Nanobody substitutions against a bacterial dioxygenase ferredoxin

The target is the ferredoxin subunit of 3-phenylpropionate/trans-cinnamate dioxygenase.

Target sequence: MTDWIDTVAFDEIDDEDVVRFDHAGRTFAIYRVDDEVYASDGLCTHEHVHLCDGLVMGHVIECPKHNGRFDVRDGRPLGAPVCEKLRTYPARVEGGRVLIEI

Starting nanobody, numbered sequentially: QVQLVESGGGSVQAGGSLRLSCVASGDTSSIVAMGWFRQAPGKEREGVAALRVRTGKTYYADSVKGRFTVSLDNAKNTVYLQMNSLKPEDTALYYCAAAEVRYASLLRVSSYSYWGQGTQVTVSA

A model of the two together, with the target as the first chain:
Amino acid sequence: MTDWIDTVAFDEIDDEDVVRFDHAGRTFAIYRVDDEVYASDGLCTHEHVHLCDGLVMGHVIECPKHNGRFDVRDGRPLGAPVCEKLRTYPARVEGGRVLIEI
Amino acid sequence: QVQLVESGGGSVQAGGSLRLSCVASGDTSSIVAMGWFRQAPGKEREGVAALRVRTGKTYYADSVKGRFTVSLDNAKNTVYLQMNSLKPEDTALYYCAAAEVRYASLLRVSSYSYWGQGTQVTVSA
Repeated sequence: MTDWIDTVAFDEIDDEDVVRFDHAGRTFAIYRVDDEVYASDGLCTHEHVHLCDGLVMGHVIECPKHNGRFDVRDGRPLGAPVCEKLRTYPARVEGGRVLIEI
Repeated sequence: QVQLVESGGGSVQAGGSLRLSCVASGDTSSIVAMGWFRQAPGKEREGVAALRVRTGKTYYADSVKGRFTVSLDNAKNTVYLQMNSLKPEDTALYYCAAAEVRYASLLRVSSYSYWGQGTQVTVSA
């Protein structure tokens, strides 16, 4: 079994928004869309800036630099300038906490 | 280090307006969000409004939506809170705050590392 790690309280993420989570020298982005949660690597694949500084629009995260966009559900790039897939991690809410599997 | 100085507080009758200003100085390049909080006597400090510096996305407590507007003038390193249709329950000491990292909701006190000294807003019936 892979490790599910505790990250942030679900109610600490505003709807249609993203926060940063750091663990063991790695950084992650944790997204909330309605009652759903998602997780990805914290840095944009194009410019290596923090995705938590970007804009969430539905299931799309727009990188704050050069406006690259990804689907938060699977990390796929949604057009230029980004072309590399963003790594995502299974995420779920348990006991009011967001858990991610890394 | 970041220093925050609020101004613009005062007394106003219910239904009136005030505009608060908060000037940020020092090493502001790392600031990702700024917010306004308030504390009435005997109550805990609560989030009022916030914005993200890079995207301009704004956040408001339900009790102030439609009445208050937060905005930022990057050239002046100044965040504003326009308060319209003021009510006696808006009476509080208002604080400006700045965050370097977004680990939680921007209306939560725990998200902020830097705080101003506060400016008093008093709304009489």

All structures and binding effects described here are computed predictions, not measurements.

Mutant 1. Arg52Tyr replaces a CDR2 arginine that forms a salt bridge with target Asp17 and hydrogen-bonds to the backbone of target Cys52 and Gly54. The mutant is a far poorer predicted binder than the starting design, which remains the baseline. It cannot be placed reliably, perhaps because a rigid ring fits badly where a flexible chain lay.

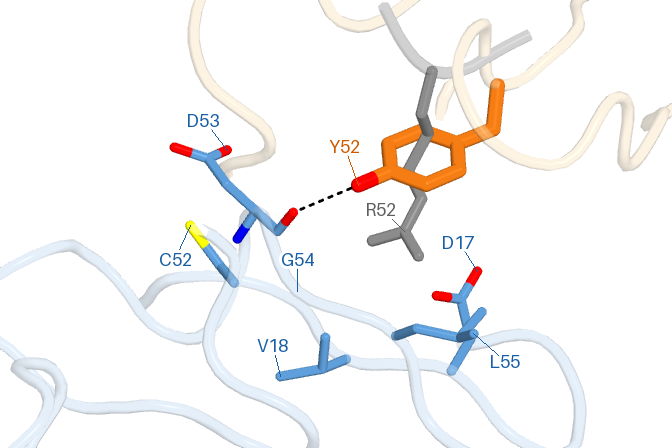
Arg52Tyr near target Asp17, Cys52 and Gly54, with the old side chain gray, the new one orange and target residues blue. Throughout, dashed lines are the polar contacts of just the one model drawn; the text follows the consensus of the predictions, so the two can differ.

Mutant 2. Arg52Ile+Ser105Trp changes the same arginine and a CDR3 serine that lies against target Glu12, pairs with its backbone and hydrogen-bonds to target Asp14. The result is a far poorer predicted binder. No dependable binding mode emerges. Tryptophan may crowd the serine's small polar site, though this pair alone cannot assign blame.

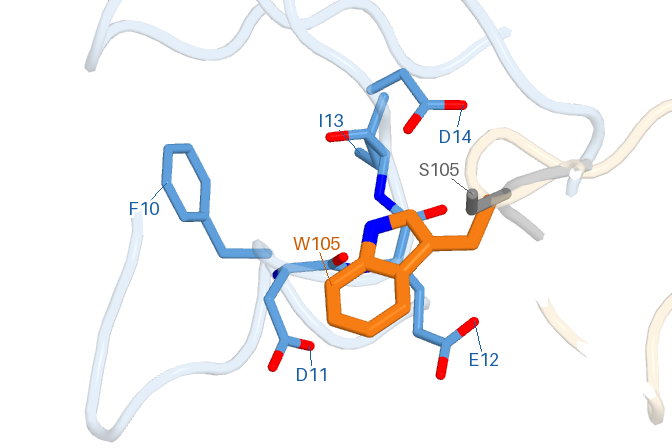
Ser105Trp, laid onto the baseline pose, near target Glu12 and Asp14.

Mutant 3. Lys57Phe removes a CDR2 lysine that bonds to the backbone of target Glu16 and forms a salt bridge with target Asp17. This gives a poorer predicted binder. Its placement is uncertain, plausibly because phenylalanine offers this acidic stretch neither a charge nor a hydrogen-bond donor.

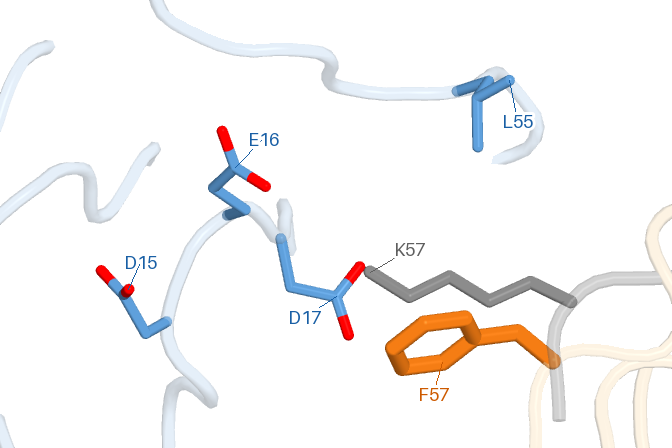
Lys57Phe beside target Glu16 and Asp17.

Mutant 4. Arg102Lys alters a CDR3 residue that forms a salt bridge with target Asp17 and hydrogen-bonds to the backbone of target Val18, Arg20 and Cys52. The mutant is a poorer predicted binder. Lysine keeps these links except the Cys52 bond, but the pose shifts. Binder Lys57 trades its bond to target Glu16 for a salt bridge with target Asp14, and binder Arg52 loses its links to target Asp17 and Gly54. Keeping the charge appears insufficient to keep the geometry.

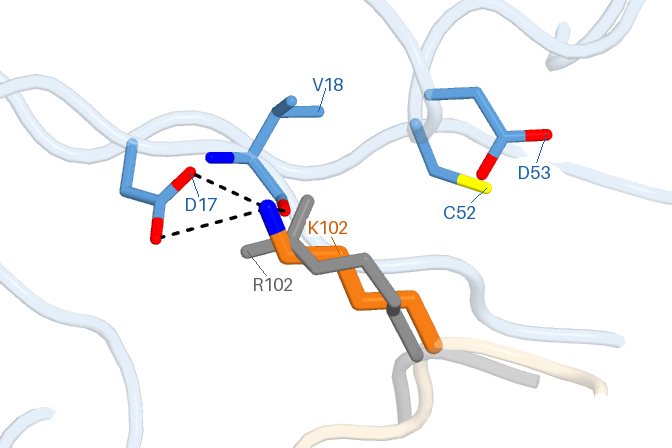
Arg102Lys near target Asp17, Val18 and Cys52.

Mutant 5. Thr55Val changes a CDR2 threonine that only grazes target Asp53, Gly54 and Leu55. It is a far better predicted binder and becomes the baseline. Valine merely brushes target Asp53, so the contacts do not explain the gain. Replacing a hydroxyl with a methyl may make this spot easier to bury.

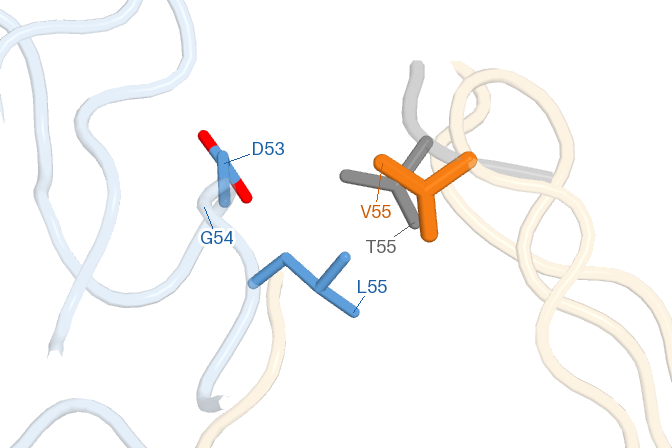
Thr55Val near target Asp53, Gly54 and Leu55.

Mutant 6. Arg52Ile removes an arginine that now links to target Asp17 and the backbone of target Asp53 and Gly54. The mutant is a comparable predicted binder, and the baseline stays. Isoleucine makes little contact, but binder Val32, Val55 and Lys57 settle against target Asp53, Pro64 and Leu55 respectively, perhaps compensating. This points to Ser105Trp as the problem in mutant 2, although that mutant lacked Val55.

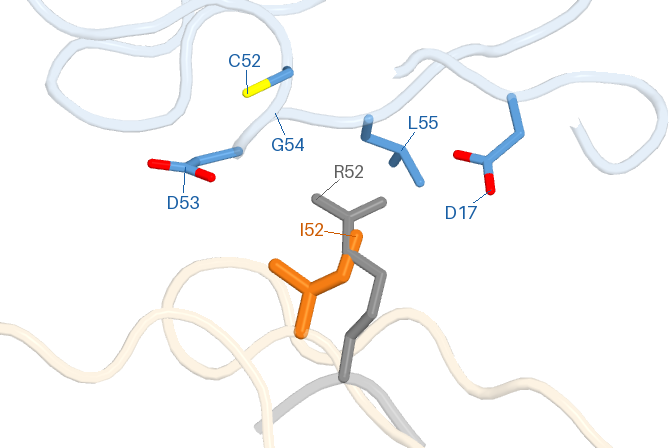
Arg52Ile near target Asp17, Asp53 and Gly54.

Mutant 7. Arg54Tyr+Leu106Tyr replaces a CDR2 arginine in slight contact with target Pro64 and a CDR3 leucine in slight contact with target Asp14. Together they make a far poorer predicted binder. Tyr54 rests on target Asp53, Tyr106 skims target Asp17 and Cys52, and binder Arg102 loses its bond to target Cys52. Either ring could be disturbing the fit.

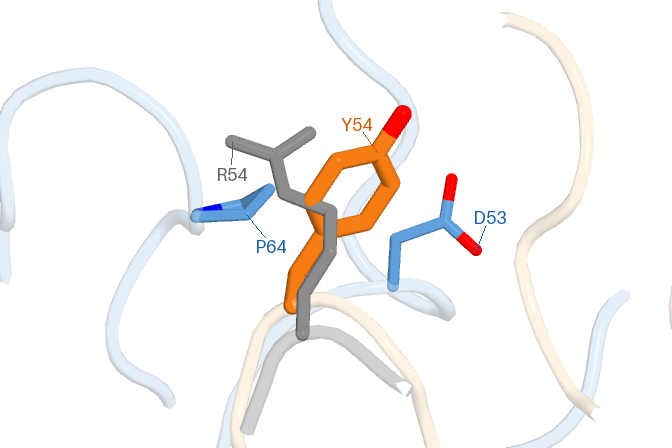
Arg54Tyr near target Asp53 and Pro64.

Mutant 8. Tyr103Leu replaces a CDR3 tyrosine that lies against target Arg20 and Asp22 and hydrogen-bonds to the latter. The outcome is a far poorer predicted binder. Leucine reaches only Arg20, and binder Ala104 loses its packing against target Glu12. The site probably favors a flat ring along the arginine with a hydroxyl for the aspartate.

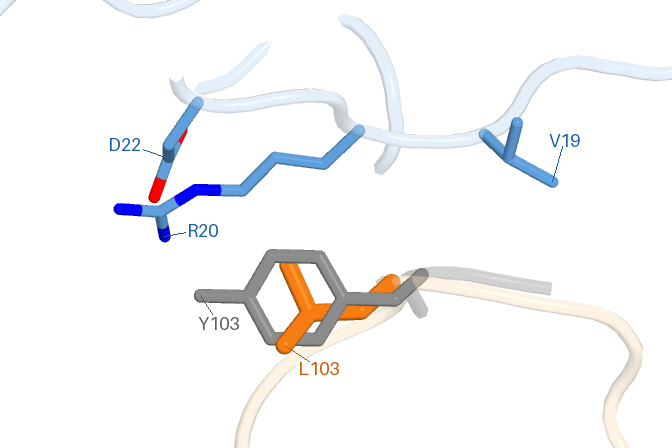
Tyr103Leu beside target Arg20 and Asp22.

Mutant 9. Lys57Arg+Arg102His changes both the lysine that binds target Glu16 and Asp17 and the arginine that binds target Asp17, Val18, Arg20 and Cys52. This is a better predicted binder, and both substitutions enter the baseline. Arg57 keeps the lysine's links and adds a bond to the backbone of target Asp15. His102 gives up Asp17 and Cys52 but retains the Val18 and Arg20 backbone bonds and nestles against target Val19. Its compact ring may suit this strand, although either substitution could account for the gain.

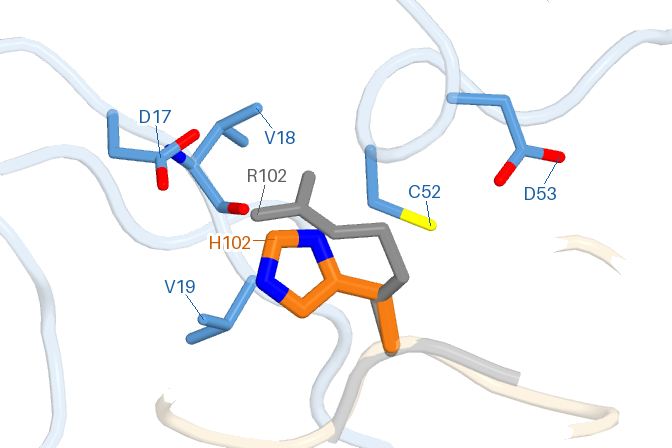
Arg102His near target Asp17, Val18 and Val19.

Mutant 10. Arg57Lys reverts the arginine that bonds to the backbone of target Asp15 and Glu16 and forms a salt bridge with target Asp17. The mutant is an equivalent predicted binder, so Arg57 stays. Lysine keeps the Glu16 bond and lies against target Asp17 and Leu55 without the salt bridge. Either basic residue seems adequate, making His102 the likelier source of the preceding gain.

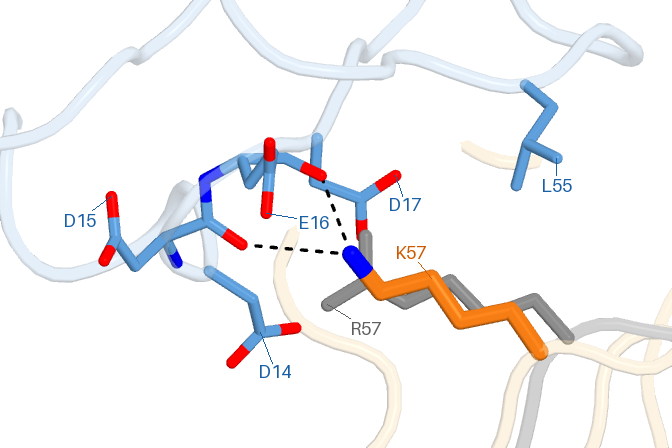
Arg57Lys near target Asp15, Glu16, Asp17 and Leu55.

Mutant 11. Arg54Ile replaces an arginine that now makes only glancing contact with target Asp53. A better predicted binder results, and it becomes the baseline. Isoleucine sits firmly against Asp53, suggesting that a compact, close-fitting side chain is worth more here than an unpaired charge.

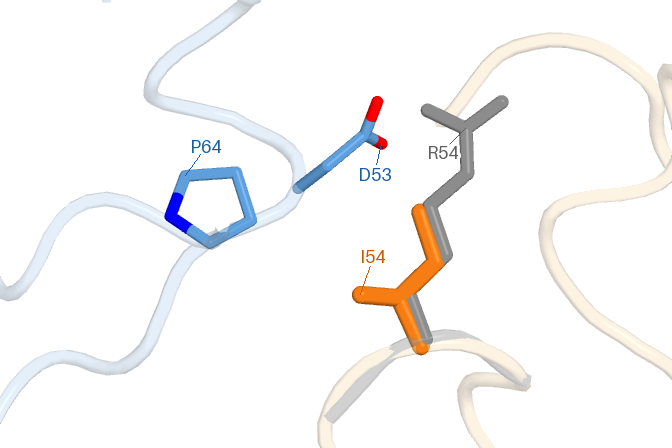
Arg54Ile near target Asp53 and Pro64.

Mutant 12. Arg52Lys changes an arginine that at this stage hydrogen-bonds to the backbone of target Cys52 and Gly54. It is neither a better nor a poorer predicted binder and is not retained. Lysine keeps those bonds and adds a salt bridge with target Asp17. Binder Val32 and Val55 gain contact with target Asp53 and Pro64 respectively, while binder Ile54 leaves Asp53, so the effects may cancel.

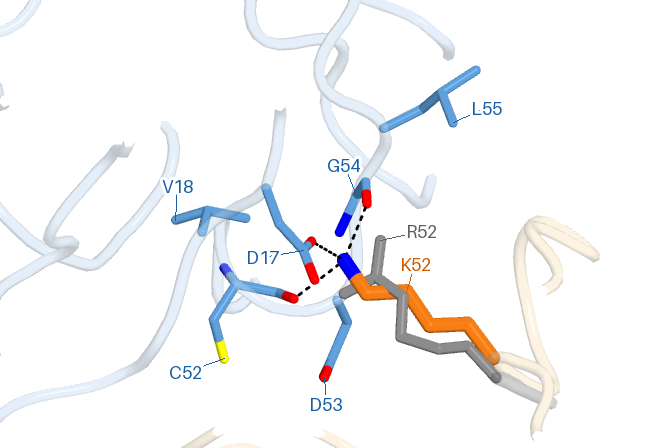
Arg52Lys near target Asp17, Cys52 and Gly54.

Mutant 13. Ile54Leu+Ser111Asn changes the isoleucine resting on target Asp53 and a CDR3 serine with no lasting target contact. The pair yields a poorer predicted binder. Leu54 lies against target Pro64 instead, and Asn111 makes no stable contact either. The cause could be the lost Asp53 packing or an indirect effect on CDR3.

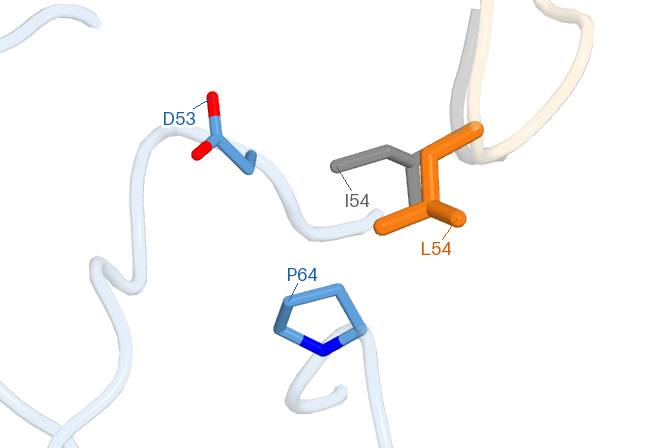
Ile54Leu near target Asp53 and Pro64.

Mutant 14. Arg52Lys+Ile54Leu replaces the arginine bonded to target Cys52 and Gly54 and the isoleucine against target Asp53. The mutant is about as good a predicted binder as the baseline, which stays. Lys52, Val32 and Val55 behave as in mutant 12, and Leu54 again meets target Pro64. Leucine thus seems tolerable, at least beside Lys52, casting suspicion on Ser111Asn in mutant 13.

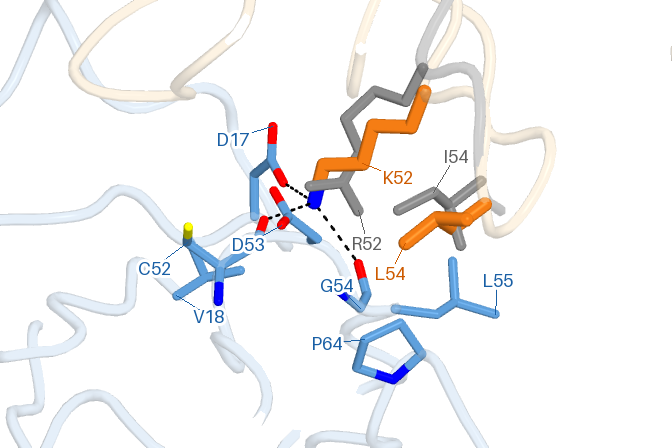
Arg52Lys+Ile54Leu near target Asp17, Cys52, Asp53, Gly54 and Pro64.

Mutant 15. Ala104Gly+Ser111Asn changes a CDR3 alanine that lightly brushes target Glu12 and Val19, along with the noncontacting serine. This is a poorer predicted binder. Contacts at both positions are essentially unchanged and offer no explanation. Glycine may loosen the loop, or Asn111 may be responsible, since both mutants carrying it fall behind.

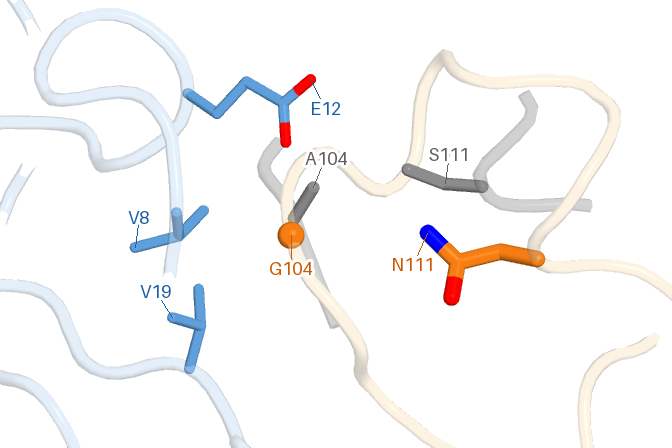
Ala104Gly+Ser111Asn, with target Val8, Glu12 and Val19.

Mutant 16. Arg52Asn+Ala104Ile replaces the arginine bonded to target Cys52 and Gly54 and the alanine near target Glu12 and Val19. The mutant is a better predicted binder and becomes the baseline. Asn52 hydrogen-bonds to the backbone of target Asp53, Ile104 lies against target Glu12, and binder Val32 and Val55 gain contact with target Asp53 and Pro64 respectively. Closer packing may explain the gain, but neither substitution is tested alone.

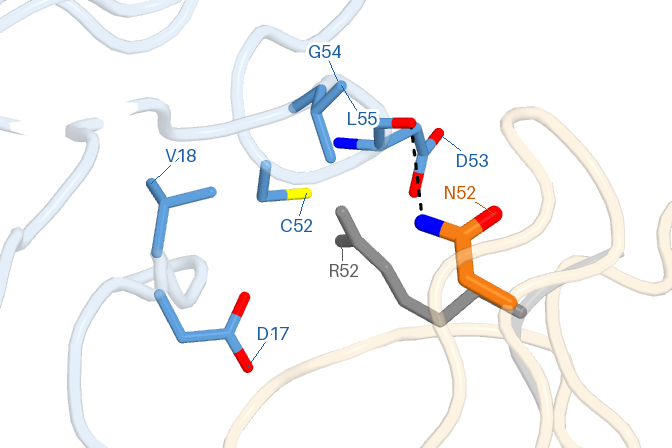
Arg52Asn near target Cys52, Asp53 and Gly54.

Mutant 16 is the best design overall and a far better predicted binder than the start, with a confidently modelled interface. It carries Arg52Asn+Arg54Ile+Thr55Val+Lys57Arg+Arg102His+Ala104Ile.

Final nanobody: QVQLVESGGGSVQAGGSLRLSCVASGDTSSIVAMGWFRQAPGKEREGVAALNVIVGRTYYADSVKGRFTVSLDNAKNTVYLQMNSLKPEDTALYYCAAAEVHYISLLRVSSYSYWGQGTQVTVSA

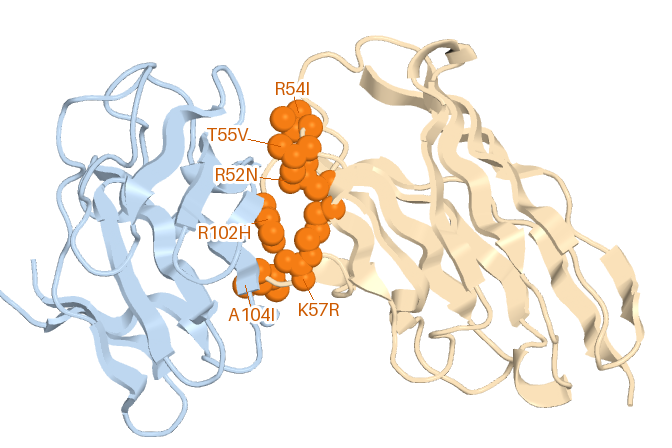
The final complex, with the target pale blue, the binder pale orange and side chains that differ from the start as orange spheres.

In CDR3, the predictions favor His102 along the target strand from Val18 to Arg20, and a hydroxyl-bearing ring, Tyr103, against target Arg20 and Asp22. Small, polar Ser105 serves target Glu12 and Asp14. Binder Ile104 and Arg108 also engage Glu12, though their individual contributions are untested.

In CDR2, they favor a basic residue at 57 facing the target's acidic Asp15 to Asp17 stretch, where the unvaried binder Tyr59 also binds. Branched aliphatic residues suit positions 54 and 55, against target Asp53, Gly54, Leu55 and Pro64. Position 52 needs no charge and accepts arginine, lysine, isoleucine or asparagine.

The predictions argue against tyrosine at binder position 52, phenylalanine at 57, lysine at 102 and leucine at 103. Trp105, Tyr54, Tyr106, Gly104 and Asn111 also warrant caution, although each appears only in combination. Although much of the target site is acidic, the predictions favor close fit over added positive charge.